Researcher: The target is a putative lumazine-binding protein: MKKLVLILALTLCFDCFSQEVENMEVEAVETVVNQFFEALEKQDTVLLKQVAFMEGQIWTVNNTVSPPRHRMRFFTDDLKSLISKNSYLETAKSMDVKIHVGMAMAWVPYEFRLNGEFSHCGVDVFTLVKKEDAWKIVNLSYTIDKEGCDHGV

The starting nanobody, numbered sequentially along its chain, is: QVQLVESGGGVVQAGGSLRLSCAASGSISKTDDMAWYRQAPGNVRRLVAAISYSRRFTNYEDSVRGRFTISRDNAENTVSLQMNSLKPEDTAIYYCNVESAPVGSGEGKDSWGQGTQVTVSS

The two are predicted to dock like this:
Amino acid sequence: MKKLVLILALTLCFDCFSQEVENMEVEAVETVVNQFFEALEKQDTVLLKQVAFMEGQIWTVNNTVSPPRHRMRFFTDDLKSLISKNSYLETAKSMDVKIHVGMAMAWVPYEFRLNGEFSHCGVDVFTLVKKEDAWKIVNLSYTIDKEGCDHGV
Amino acid sequence: QVQLVESGGGVVQAGGSLRLSCAASGSISKTDDMAWYRQAPGNVRRLVAAISYSRRFTNYEDSVRGRFTISRDNAENTVSLQMNSLKPEDTAIYYCNVESAPVGSGEGKDSWGQGTQVTVSS
Repeated sequence: MKKLVLILALTLCFDCFSQEVENMEVEAVETVVNQFFEALEKQDTVLLKQVAFMEGQIWTVNNTVSPPRHRMRFFTDDLKSLISKNSYLETAKSMDVKIHVGMAMAWVPYEFRLNGEFSHCGVDVFTLVKKEDAWKIVNLSYTIDKEGCDHGV
Repeated sequence: QVQLVESGGGVVQAGGSLRLSCAASGSISKTDDMAWYRQAPGNVRRLVAAISYSRRFTNYEDSVRGRFTISRDNAENTVSLQMNSLKPEDTAIYYCNVESAPVGSGEGKDSWGQGTQVTVSS
């Protein structure tokens, strides 16, 4: 009886620790995604380099035309264009993170404002890898929609 | 503002070739994409080919892949479309396009030329 109770208690402690580590990794990924939005808003090139691989790809699916238009660029292209007279604000409506070992994915419904005005909505899909104990974005794929968005009245 | 001037359109026999050229002037960025679109009578304007400023990414509509080649000269701000093995279904108005580079999850802006007619006769 005493050995069985000890084994059960050790198993429960391991499960609690494993869940807390998993939650911390989710929060770490969420922080990096939010820092990407911060880099856009503040036009912070240092922060952009910190959170994304510059050779990483960005794929756009523009659903405002028929058929949908696809474009690809690199994060280095964003770095070149980030400092601007425009004001950008990207807001997450929610964030769903999935992690497998050193890889993560974030599904992020978003709204985008240009110079204080509603521009569009869509979904961001971030792919991240863990490098030297830090998460970094290696891909962003996103949709552009102008209908079916809640932009307030 | 970007101004786009197309040239090289005309009438050609099926199986023939044409080379379209487009010169861009004004406020064009090193991150802007250039493209060719076409619009046949009664249809919407559709992508034919696109090329990134970095020249590392090209995109072709399936029906032109292997027959058409897009290229750009960044020093001259010129995009060209070499069209080989032309078919009657390639008959359309061809439009030059510049799409400004977005940032973050932003949207690019389009600039369009006035178009050049390509007619492929049998």

Modeller: All structures and binding effects here are computed predictions, not measurements.

Researcher: What does E107K, in the binder's CDR3 loop, do?

Modeller: It is predicted to be harmless but no improvement, so the parent sequence stays. Glutamate forms a salt bridge with target K146 and rests against I144. Lysine keeps only the I144 contact, suggesting the bridge is dispensable.

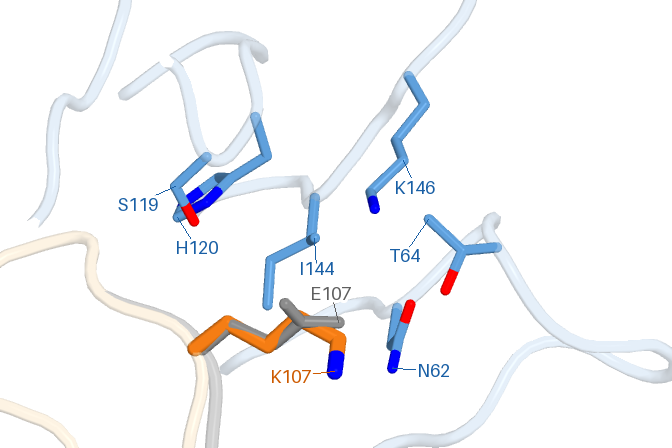
E107K near target I144 and K146, with the old side chain gray, the new one orange and target residues blue. The close-ups each come from a single predicted structure, whose polar contacts are dashed; the text follows the consensus of the predictions, so the two can differ.

Researcher: And G106I, next door?

Modeller: That is expected to be a much weaker binder. Glycine's backbone hydrogen-bonds to target Y142, whereas the isoleucine variant cannot be placed reliably. There may be too little room for a branched side chain.

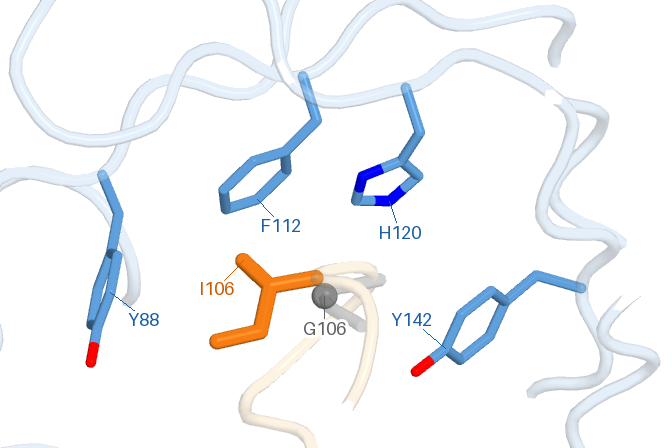
G106I with target Y88, F112, H120 and Y142.

Researcher: How does S105V fare in the same loop?

Modeller: It underperforms in silico. Serine hydrogen-bonds to target E90 and D124 while lying against Y110 and Y142. Valine keeps those aromatic contacts and adds F112, but loses the bonds to both acids, which probably need a polar partner.

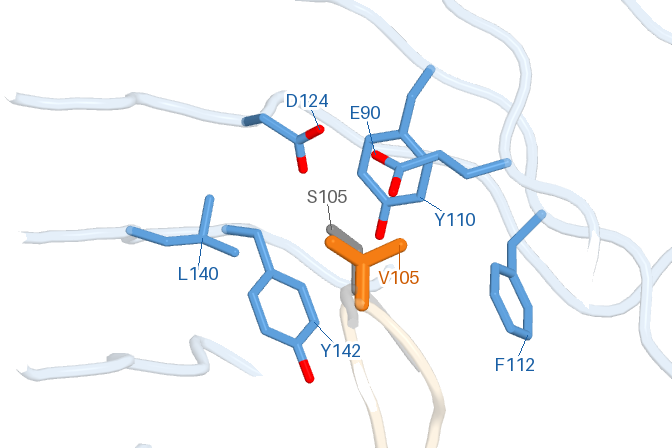
S105V among target E90, Y110, F112, D124 and Y142.

Researcher: What about a polar swap there, S105N?

Modeller: This too is predicted to be harmful. Asparagine preserves the side-chain hydrogen bonds to target E90 and D124, but the backbone bond to E90 disappears. As with valine, binder V103 trades target L40 for L82. Serine's small size seems to matter alongside its polarity.

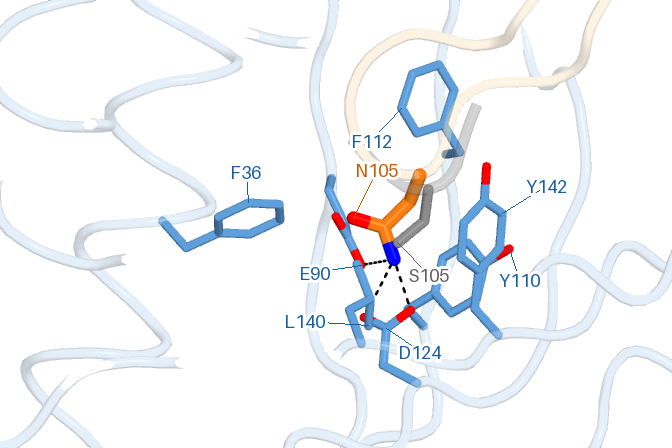
S105N with target E90, Y110, D124 and Y142.

Researcher: Suppose a trial combines E99D and G106A in CDR3?

Modeller: The pair underperforms badly in silico. In the parent sequence, E99 forms salt bridges with target R69 and R71, and G106 bonds to target Y142. The variant has no dependable bound arrangement. Aspartate's shorter reach or alanine's added methyl could be responsible.

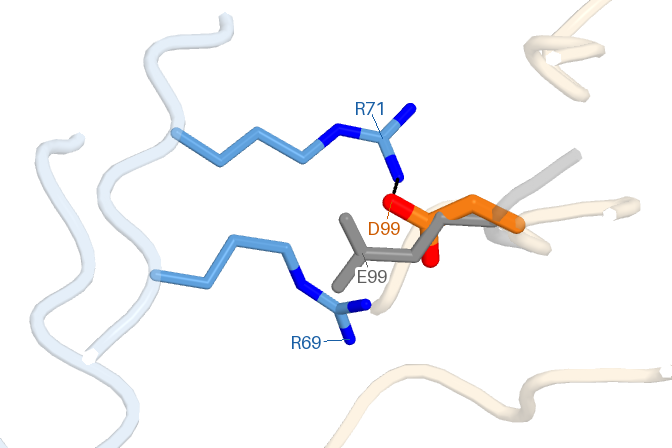
E99D beside target R69 and R71.

Researcher: What happens with S100R and D110R, on either side of that loop?

Modeller: Together they are predicted to be neutral, and neither is kept. Binder position 100 retains its backbone hydrogen bond to target R71. Position 110 loses its salt bridge to target R69 and only grazes N62 and V65. Binder D33 picks up R69, perhaps compensating.

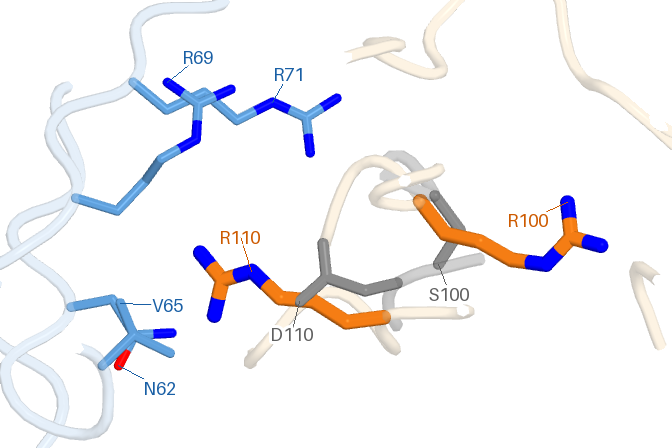
S100R and D110R with target N62, V65, R69 and R71.

Researcher: Back at binder position 105, what does S105F give?

Modeller: A far weaker binder is expected. Serine's bonds to target E90 and D124 give way to a complex too uncertain to interpret. A large ring without a hydroxyl plausibly fits neither the space nor the acids.

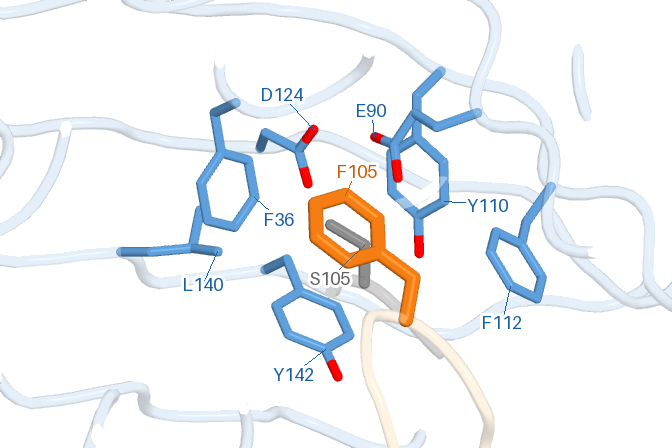
S105F amid target F36, E90, Y110, D124 and Y142.

Researcher: And S100A with A101P, early in CDR3?

Modeller: That combination is predicted to be harmful. Binder position 100 loses its backbone bond to target R71, while position 101 shifts its faint contact from R71 to R73. The backbone may be repositioned, though neither swap can be blamed alone.

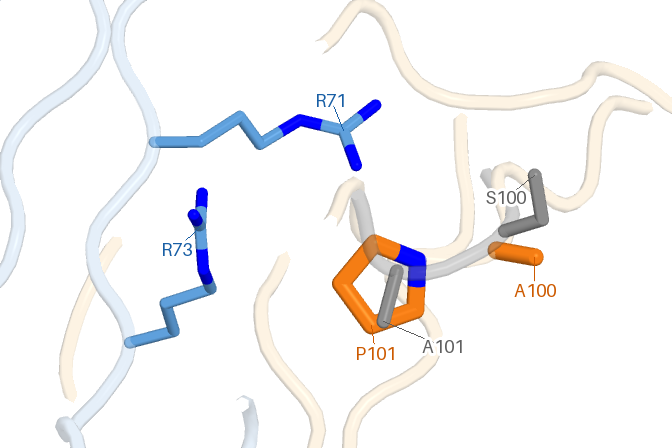
S100A and A101P near target R71 and R73.

Researcher: How about F57P in CDR2, together with D110R?

Modeller: They come out about level in silico, so the starting design remains the parent sequence. Proline gives up phenylalanine's packing against target W59 and M72, and binder position 110 again loses target R69. New links may offset this: binder D33 pairs with R69, and framework L47 forms a backbone hydrogen bond with target S66.

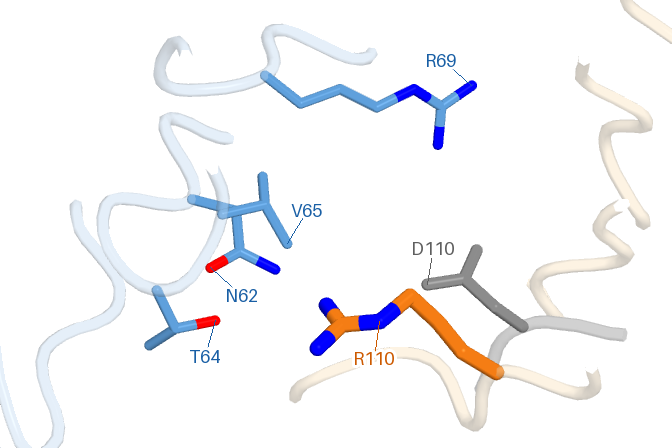
D110R with target N62, T64, V65 and R69.

Researcher: What comes of P102G plus E107R in CDR3?

Modeller: This is expected to be a stronger binder, and it becomes the parent sequence. Where proline leaned on target R73, glycine makes a backbone hydrogen bond to it. Arginine keeps target I144, adds packing against H120 and hydrogen-bonds to T64, though it now faces K146 with a like charge. Elsewhere, binder D33, Y37 and L47 gain target R69, V65 and S66 respectively, while some contacts lapse, including binder D110's salt bridge. Glycine's flexibility and arginine's reach may both contribute, but the trial cannot separate them.

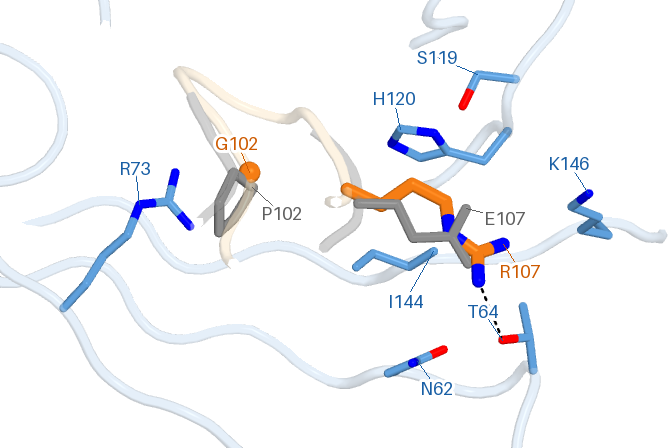
P102G and E107R with target T64, R73, H120, I144 and K146.

Researcher: On that background, what does G106T do?

Modeller: It underperforms in silico and is dropped. Threonine gains packing against target L40, Y88 and F112 but loses the backbone bond to Y142. Binder G102, V103 and S105 each lose a contact too. As with the other swaps here, adding a side chain may distort the loop.

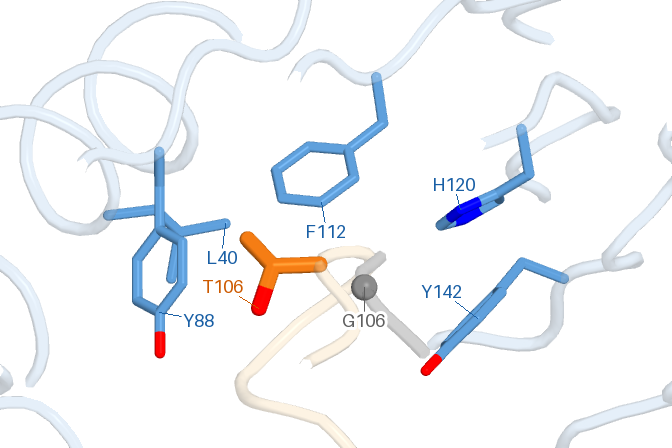
G106T among target L40, Y88, F112 and Y142.

Researcher: And D33E in CDR1, paired with R107P?

Modeller: Predicted binding is weaker, so both are discarded. Binder D33 forms salt bridges with target R69 and R71, but the longer glutamate holds only R69. Proline touches target F112 and H120, giving up arginine's contacts with T64 and I144. Either set of losses could account for the result.

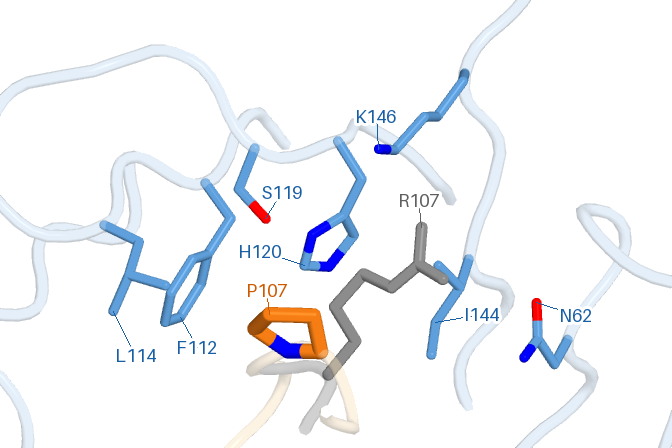
R107P near target F112, H120, I144 and K146.

Researcher: What if two CDR3 glycines change, G102V and G104I?

Modeller: That is predicted to be very harmful. Valine loses the backbone bond to target R73 and merely brushes D78, S81 and Y88. Isoleucine keeps position 104's backbone bonds to target R73, D78 and Y142, and adds packing against F36, L40 and L48. These contacts don't explain so large a drop, though branched residues might strain the loop.

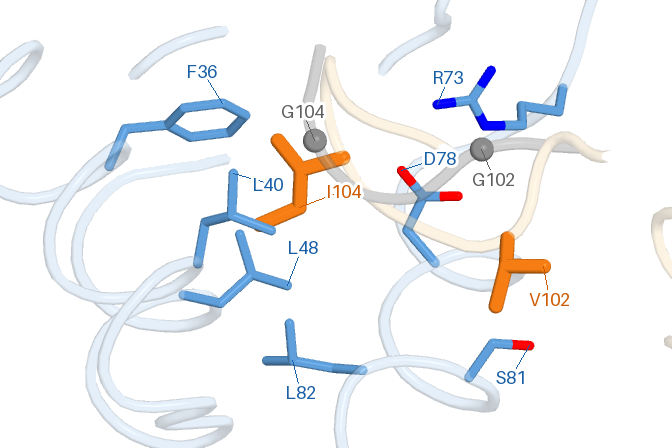
G102V and G104I with target F36, L40, L48, R73 and D78.

Researcher: How does S100P, near the start of CDR3, compare?

Modeller: It outperforms the parent sequence in silico and is carried forward. Serine in this background only skims target R71, whereas proline makes a backbone hydrogen bond to it. Binder V103 trades target D78 and S81 for Y88, and binder G106 loses its bond to target Y142. Proline's ring may hold its carbonyl in position, which would fit arginine keeping the R71 bond and alanine losing it in their paired trials.

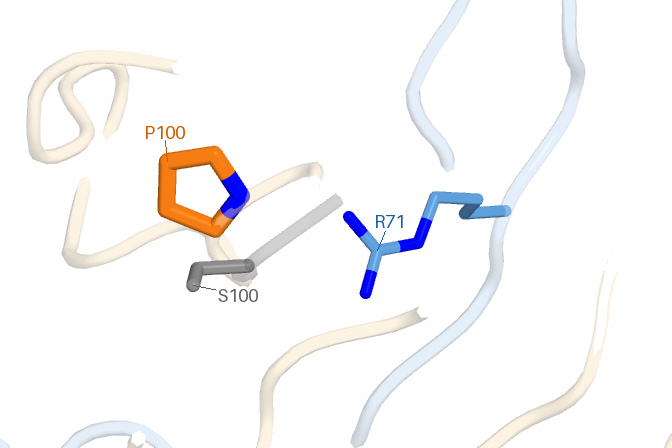
S100P beside target R71.

Researcher: What about D110E, at the base of CDR3?

Modeller: It is predicted to make little difference and is not adopted. Aspartate by now has no lasting target contact, and glutamate only just reaches target K146.

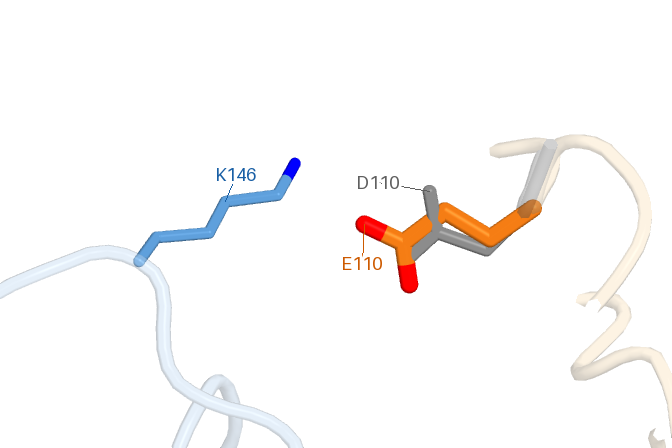
D110E near target K146.

Researcher: Which design is best overall?

Modeller: The one carrying S100P, P102G and E107R. It is expected to bind more strongly than the start, with moderate confidence in its modelled interface: QVQLVESGGGVVQAGGSLRLSCAASGSISKTDDMAWYRQAPGNVRRLVAAISYSRRFTNYEDSVRGRFTISRDNAENTVSLQMNSLKPEDTAIYYCNVEPAGVGSGRGKDSWGQGTQVTVSS

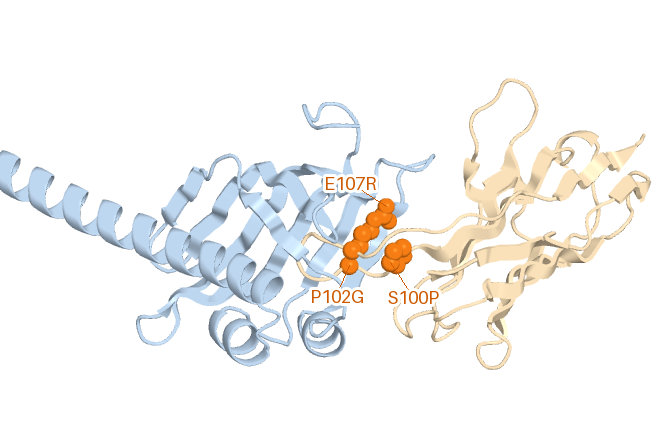
The final complex, with the target pale blue, the binder pale orange and the changed side chains as orange spheres.

Researcher: So what does this target want from a binder?

Modeller: The predictions favor acidic side chains, binder D33 and E99, facing target R69 and R71. They also favor a CDR3 that bonds through its backbone, with P100 meeting target R71, and G102 and G104 meeting target R73. Hydrophobic binder V103 lies against target L40, L82 and Y88, while small, polar S105 pairs with target E90 and D124. Arginine suits binder position 107, against target I144, although its benefit appears only together with G102. Binder positions 57 and 110 look tolerant.

The predictions argue against enlarging binder S105 or replacing G106, even when that adds packing. On the less direct evidence of paired swaps, they also discourage branched residues at 102 and 104, proline at 101 or 107, and changing the length of the acids at 33 and 99.